# A nanobody against a LysR-family helix-turn-helix protein

Our target was a regulatory helix-turn-helix protein of the LysR family, from an unclassified Paenibacillus, and the sequence may cover just one domain. The site combined strands and loops with a neighbouring helical surface that carried both acidic and basic side chains.

Target sequence: MEHRLLEYFLAVCEELHFTKAAEKLGISQPTLSQQIRLLENRVGSPLFQRIGKKVYVTEAGEILLKHSRNMFHELDQAQAAINEIQGMQRGRLRIGFCSG

Starting nanobody: QVQLQESGGGSVQAGGSLRLSCVASGSTSRIDDADWYRQAPGKQRELVAGIDDDGSTDYGDFVKGRFTISRDNAKNTVYLQMDSLKPEDTAVYYCAAVFESDYGVGVVYWGHGTQVTVSS

Here is the predicted structure of the unmutated complex.
Amino acid sequence: MEHRLLEYFLAVCEELHFTKAAEKLGISQPTLSQQIRLLENRVGSPLFQRIGKKVYVTEAGEILLKHSRNMFHELDQAQAAINEIQGMQRGRLRIGFCSG
Amino acid sequence: QVQLQESGGGSVQAGGSLRLSCVASGSTSRIDDADWYRQAPGKQRELVAGIDDDGSTDYGDFVKGRFTISRDNAKNTVYLQMDSLKPEDTAVYYCAAVFESDYGVGVVYWGHGTQVTVSS
């Protein structure tokens, strides 16, 4: 699963409007729509559905939304933990001691 | 888990009436927007009627005043009253309804469909 496709997907989930999501991403709406269709083909299910005049997330989209957010959260936590190790080495002098 | 169940389908003579119900379960939130769709064999699914959270309604052109969508928020139920039925109304009728997720994103759920058959 390509990281960029999931970022596009999350942007559409946030805006629930393809044109607005494309504007925030700095790409054209036709490009965004094409990338979402690619993601839907790879997942094997539609991720969005029009009900009335509005766009909504499908059940498959809700599942992907939950797991994509968890994935990005885990990556952020990993980076923060790595930064903490580096920060502890550099900040050692300010604390004065590290272990009991 | 949110689940939608349609009921009220069946066989009826042309000119007759049926009332379809779509009952939602498994959610603490009420139905937001909802649509009824139908699909006849060999045809694409088409919008029959929609109702939004404030009660505004919309209908497919073929309805021509014969069908009425309504909702009962206390029962988390959407209805389709079908009057003056014609053989061309024969189809499987599906309910689709939107529920707000914990993150403020509307999610669409579909029922399994109920068969409506209208005889000459």

All structures and binding outcomes here came from computation, and none was measured. Residues are numbered sequentially along each chain, not by an antibody scheme.

At the start, the binder's CDR3 ran alongside the target's Val57, backbone to backbone, while CDR1 reached the target's Ile51, Gly52, Lys54 and Tyr56. At each step, a script made one or more swaps in the baseline, the best binder so far.

## The target's strands and loops

We began with Asp35Glu in CDR1, which was expected to help. Like the aspartate, the glutamate rested against the target's Ile51 and hydrogen-bonded to the backbone of Gly52. Its extra methylene may have allowed an easier reach, and the binder's Trp110 also picked up a hydrogen bond to the target's Gln49. This became the baseline.

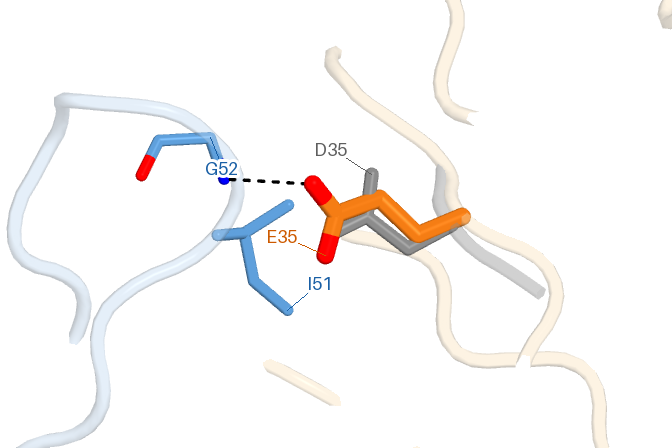
Asp35Glu beside the target's Ile51 and Gly52, with the old side chain gray, the new one orange and target residues blue. Dashes in these pictures mark polar contacts in a single prediction; the text follows the consensus of the predictions, so the two can differ.

Next came Gly106Pro + Tyr109Arg in CDR3, with no predicted change. The proline ring met the target's Leu16 and Tyr56, but the glycine's backbone hydrogen bond to Val57 disappeared. Arginine replaced the tyrosine's hydrogen bond to the target's Glu62 with a salt bridge. These exchanges may have cancelled out, and the baseline stayed.

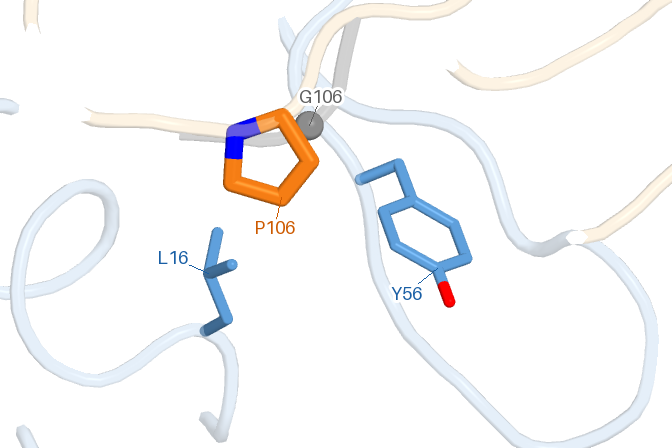
Gly106Pro with the target's Leu16 and Tyr56.

Gly106Arg + Val108Tyr brought a large predicted loss. Both original residues had hydrogen-bonded to the backbone of the target's Val57, and the valine had lain against Ile51 and Tyr56. The variant could not be placed reliably on the target. Bulky side chains might have pushed the backbones apart, though neither swap could be blamed individually.

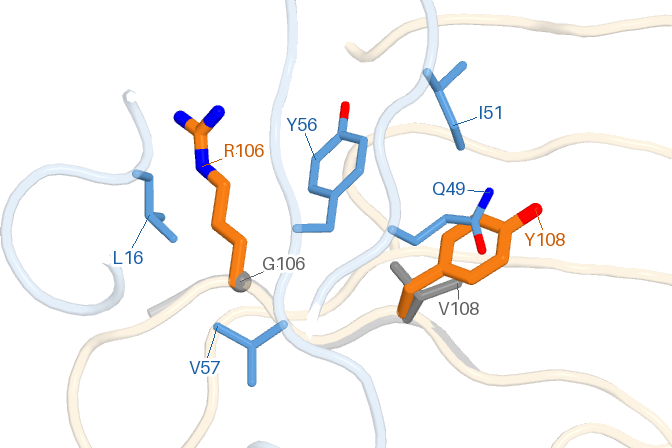
Val108Tyr and Gly106Arg with the target's Leu16, Gln49, Ile51, Tyr56 and Val57.

Gly106Pro alone was expected to make little difference. The ring again touched the target's Leu16 and Tyr56, and this time the backbone bond to Val57 survived. So proline fitted here, but its added contacts did not earn it a place in the baseline.

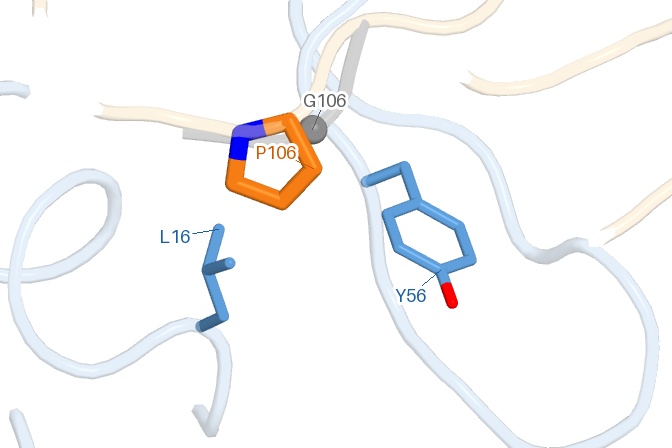
Gly106Pro on its own, next to the target's Leu16 and Tyr56.

Asp33Tyr + Tyr103Trp + Val108Ile was expected to hurt badly. The binder's Asp33 had formed a salt bridge with the target's Lys54 and a hydrogen bond with Tyr56, while Tyr103 had leaned on the target's Leu65, Lys66 and Arg69. With a charge removed and every swapped side chain enlarged, no dependable binding geometry emerged, leaving the cause open.

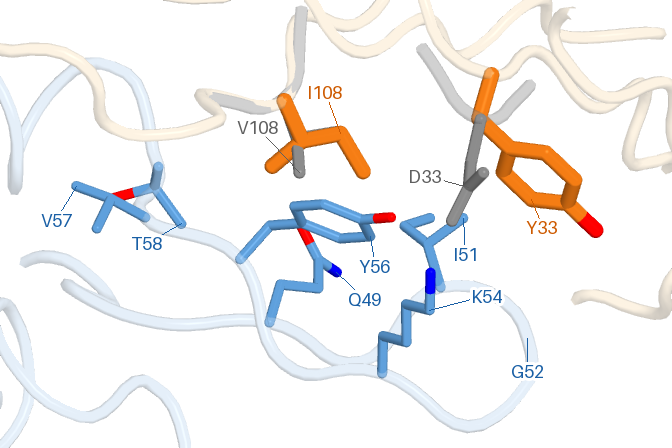
Val108Ile and Asp33Tyr among target residues including Ile51, Lys54, Tyr56 and Val57.

## CDR3 between helix and strand

Tyr103Leu + Gly106Pro + Tyr109Arg gave a predicted gain. Leucine kept the tyrosine's contacts with the target's Leu65 and Lys66, touched Glu62, and used its backbone to hydrogen-bond with Arg69. The binder's Pro106 met the target's Leu16 and Tyr56, and its Arg109 formed salt bridges with Glu59 and Glu62.

We had already seen the proline and arginine together make no difference, so leucine was what tipped the balance in this background. A compact, branched hydrocarbon probably suited the helix better than an aromatic ring. All three swaps entered the baseline.

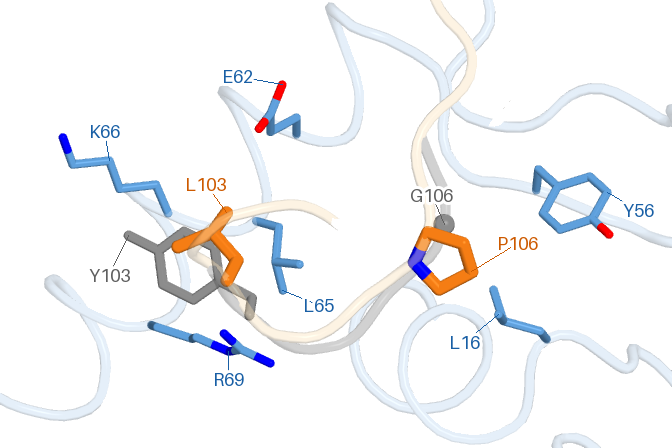
Tyr103Leu and Gly106Pro with the target's Leu16, Tyr56, Glu62, Leu65, Lys66 and Arg69.

With Val107Met + Val108Lys, the predicted loss was large. The binder's Val107 had sat against the target's Val57, Glu59 and Glu62, and its Val108 against Ile51 and Tyr56. The new complex was too uncertain to read. Valines favor extended backbones, so losing both, while putting a charge on a nonpolar patch, could have unsettled this stretch.

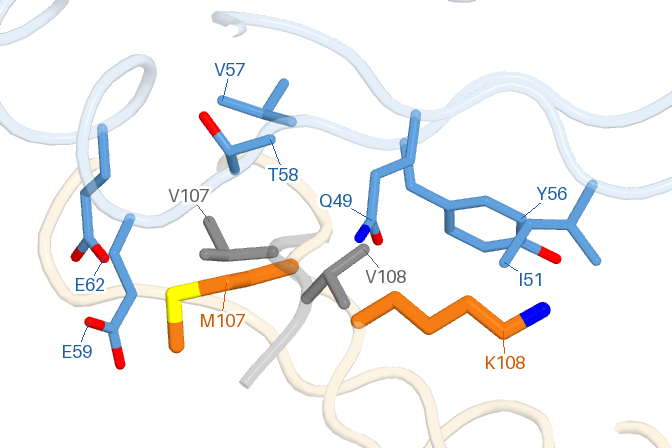
Val108Lys and Val107Met near the target's Ile51, Tyr56, Val57, Glu59 and Glu62.

Leu103Trp + Val107Phe + Arg109Asn was also expected to hurt severely. Large rings replaced compact side chains facing the target's helix, and asparagine could not supply the arginine's salt bridges to the target's Glu59 and Glu62. Crowding and lost charge were both plausible, but there was no trustworthy model to separate them.

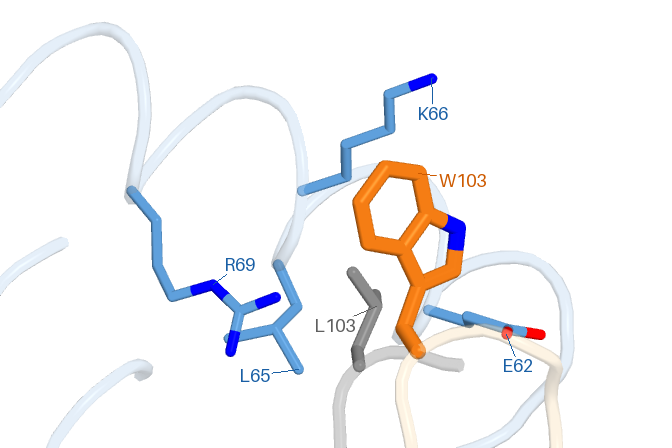
Leu103Trp beside the target's Glu62, Leu65, Lys66 and Arg69.

Ser101Lys + Val107Ile + Arg109Lys produced a large predicted loss. The serine had only grazed the target's Glu62, whereas Lys101 formed a salt bridge with it, and Lys109 kept the bridges to both target glutamates. However, the binder's position 107 lost touch with the target's Glu59, and its Leu103 with Glu62. Those shifts hinted at a disturbed loop, without fully explaining so steep a drop.

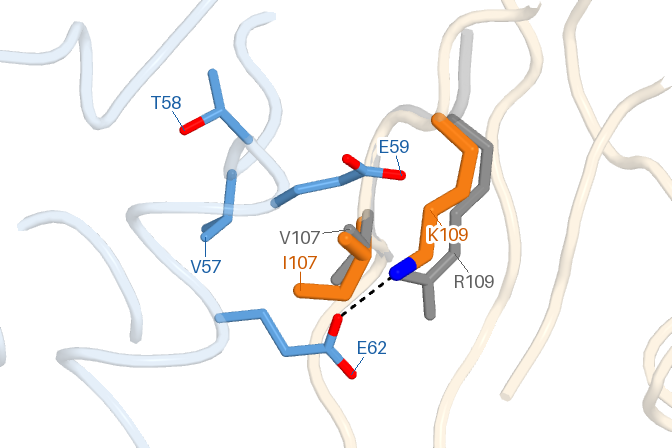
Val107Ile and Arg109Lys with the target's Val57, Thr58, Glu59 and Glu62.

For Asp33Gln + Pro106Thr, we saw another heavy predicted loss. Glutamine removed the charge that had paired with the target's Lys54, and threonine removed the ring lying on the target's Leu16 and Tyr56. Either could have mattered, since the variant had no convincing placement to inspect.

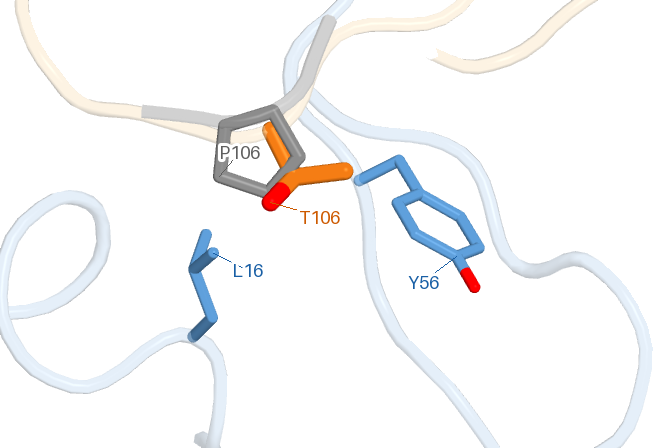
Pro106Thr near the target's Leu16 and Tyr56.

Glu35Met + Arg109Lys was expected to hurt. Lysine preserved the arginine's salt bridges. Methionine still touched the target's Ile51 but lost the hydrogen bond to the Gly52 backbone, and the binder's Val98 and Val108 both slipped off Ile51. That suggested the glutamate helped seat this region, although the swaps were not tested apart.

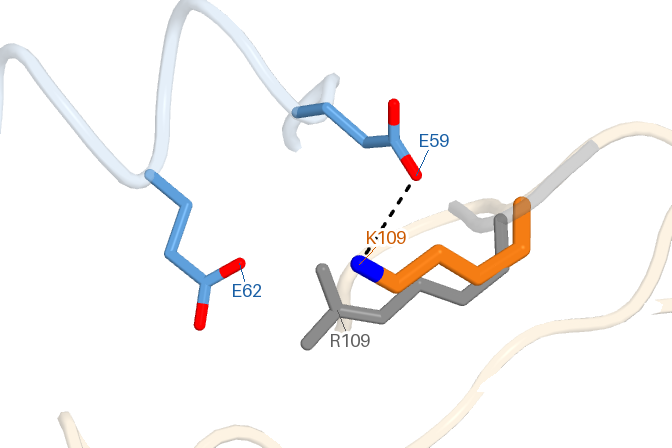
Arg109Lys facing the target's Glu59 and Glu62.

Val105Ile + Val107Pro led to a large predicted loss. The binder's Val105 had touched the target's Leu65, and its Val107 had sat between the residues that paired with the target's backbone. Proline restricts backbone shape and might have distorted that pairing, but the modelled complex was too doubtful to tell.

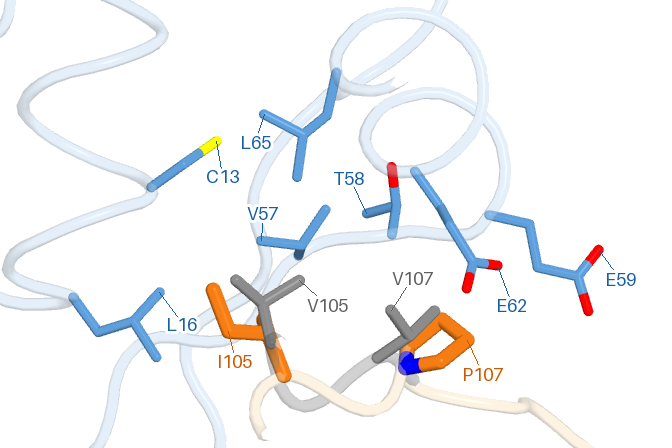
Val105Ile and Val107Pro among target residues including Leu16, Val57, Glu59, Glu62 and Leu65.

## The patch around the target's Ile51

Asp52Tyr + Val108Ile was expected to help. In CDR2, the aspartate had made no lasting contact, while the tyrosine lay against the target's Ile51 and Gly52. Isoleucine kept the valine's contacts and backbone bond, and also reached the target's Gln49. Meanwhile, the binder's Asp53 took over from Asp33 as the partner of the target's Lys54, and the binder's Trp110 let go of Gln49.

Fuller coverage of this largely nonpolar patch was a reasonable explanation, though the credit belonged to the pair. Both swaps joined the baseline, so Ile108 was evidently acceptable here despite its earlier appearance in a poorer combination.

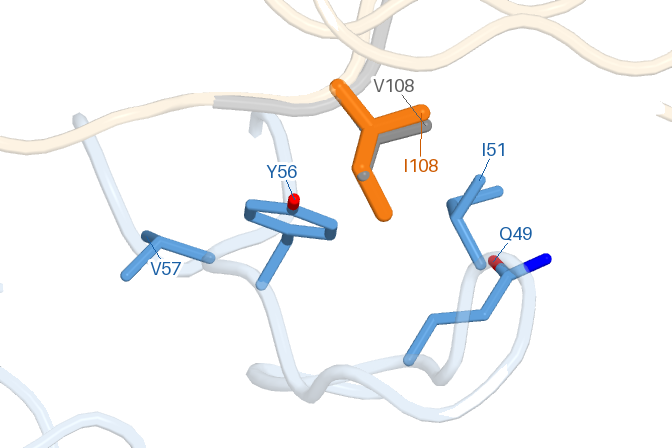
Val108Ile with the target's Gln49, Ile51, Tyr56 and Val57.

## The helical face and the rim of the site

Leu103Asn registered a predicted loss. The backbone hydrogen bond to the target's Arg69 remained, but the contacts with Glu62, Leu65 and Lys66 vanished. Asparagine is close to leucine in size, so the difference probably lay in its polar amide, a poor match for the hydrocarbon parts of those side chains.

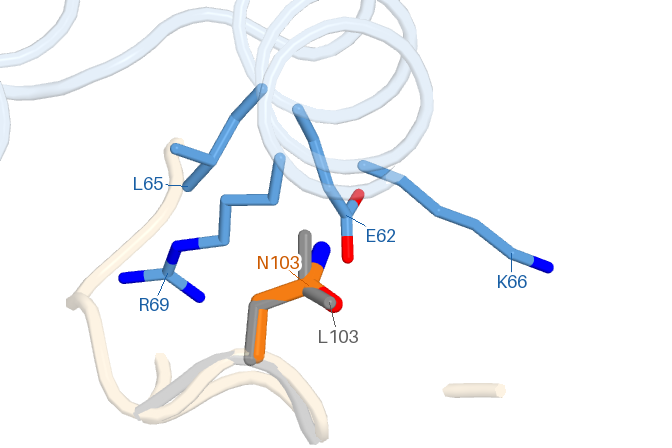
Leu103Asn with the target's Glu62, Leu65, Lys66 and Arg69.

Tyr52Phe + Ala96Thr was expected to hurt. Phenylalanine covered the target's Ile51 and Gly52 as tyrosine had, and threonine, like alanine, hardly reached Ile51. Elsewhere, the binder's Val107 lost the target's Glu59 while its Ile108 gained Val57. These contacts offered no clear explanation.

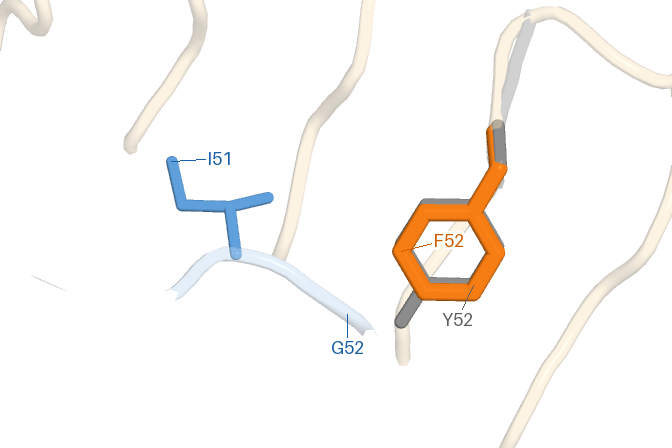
Tyr52Phe beside the target's Ile51 and Gly52.

Leu103Phe came out as a predicted loss too. The ring retained the target's Glu62 and Lys66 but missed Leu65, and the binder's Val107 and Arg109 lost their respective contact and salt bridge with the target's Glu59. Being hydrophobic was apparently not enough, and shape seemed to matter as well.

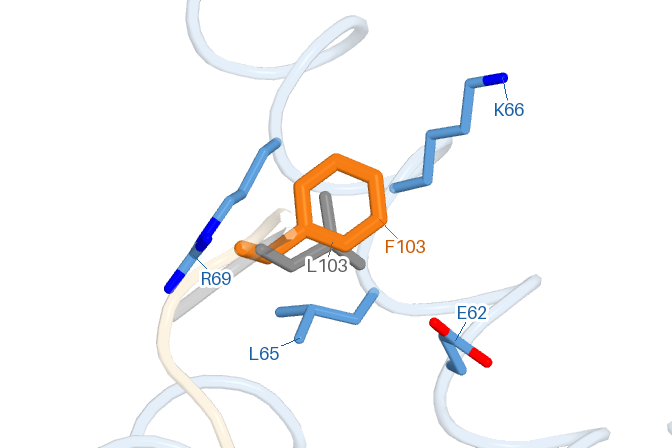
Leu103Phe with the target's Glu62, Leu65, Lys66 and Arg69.

Leu103Lys was expected to hurt a great deal. The leucine's packing and backbone bond were gone, leaving only a glancing contact with the target's Arg69. A positive charge near the target's Lys66 and Arg69 was likely unwelcome.

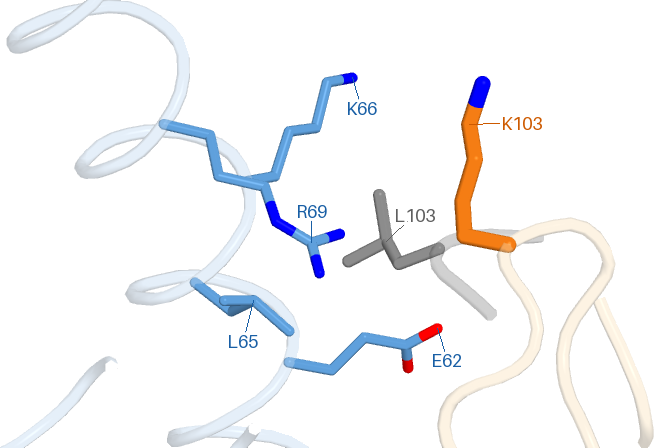
Leu103Lys with the target's Glu62, Leu65, Lys66 and Arg69.

Ser101His resulted in a large predicted loss. Histidine packed and hydrogen-bonded against the target's Glu62, which serine had scarcely met, but the binder's Val107 and Arg109 again gave up interactions with the target's Glu59. As in the variant with lysine here, a larger residue may have bought a local contact at the expense of the loop's overall fit.

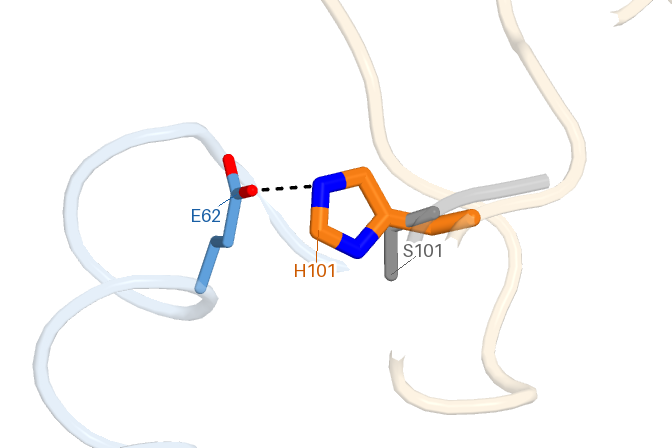
Ser101His next to the target's Glu62.

Asp33Glu + Arg109Glu was expected to hurt sharply. Glu33 kept the aspartate's packing and hydrogen bond with the target's Tyr56. Glu109, however, put a negative charge beside the target's Glu59 and Glu62, where arginine had made salt bridges. Repulsion was the likelier cause, although this pair could not establish it.

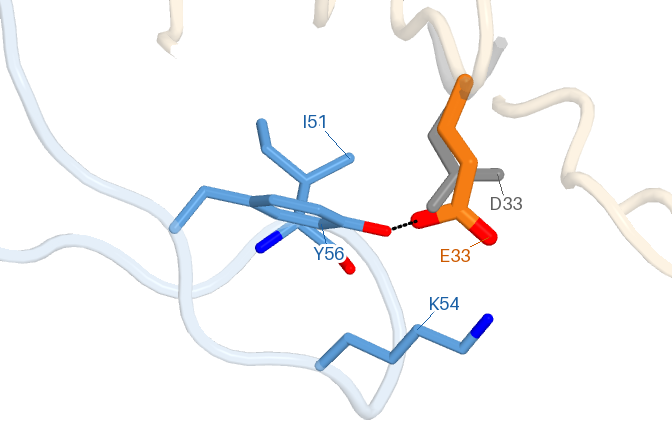
Asp33Glu with the target's Ile51, Lys54 and Tyr56.

## The whole interface

The best design overall was the baseline set by Asp52Tyr + Val108Ile, which also carried Asp35Glu + Tyr103Leu + Gly106Pro + Tyr109Arg. It showed a large predicted gain over the starting nanobody, and its interface was modelled with confidence.

Final nanobody: QVQLQESGGGSVQAGGSLRLSCVASGSTSRIDDAEWYRQAPGKQRELVAGIYDDGSTDYGDFVKGRFTISRDNAKNTVYLQMDSLKPEDTAVYYCAAVFESDLGVPVIRWGHGTQVTVSS

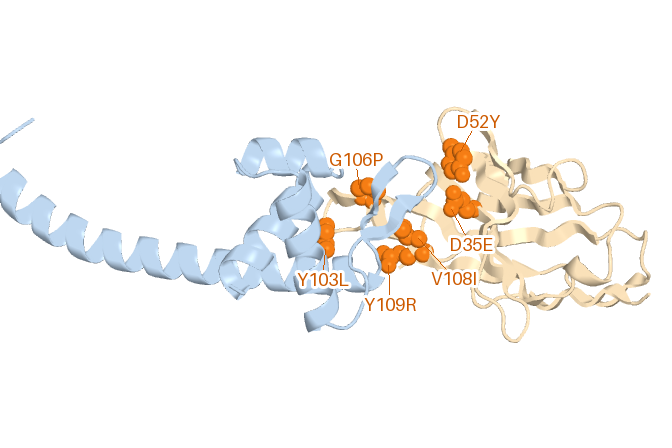
The whole final complex, with the target pale blue, the binder pale orange and the side chains that differ from the start as orange spheres.

So what did this target want? On its strands, the predictions favored nonpolar cover for Ile51 and Tyr56, supplied by the binder's Tyr52, Val98 and Ile108, with position 108 bonded to the backbone of the target's Val57. Proline at binder position 106 was compatible with this, though neutral alone. Around that patch, the favored design used Glu35 to reach the target's Gly52 backbone, Asp33 for Tyr56 and Asp53 for Lys54.

On the helix, the predictions favored leucine at binder position 103 over the aromatic, polar and charged alternatives tried. They kept a small serine at 101, valines at 105 and 107, and arginine at 109 opposite the target's Glu59 and Glu62, although tyrosine had also served there.

They argued against a larger residue at 101 or lysine at 103. Less directly, from combined swaps, they argued against an acid at 109 and against long or aromatic side chains at 106 to 108. Throughout, the predictions favored a close fit along CDR3, and an extra contact was no guarantee of a gain.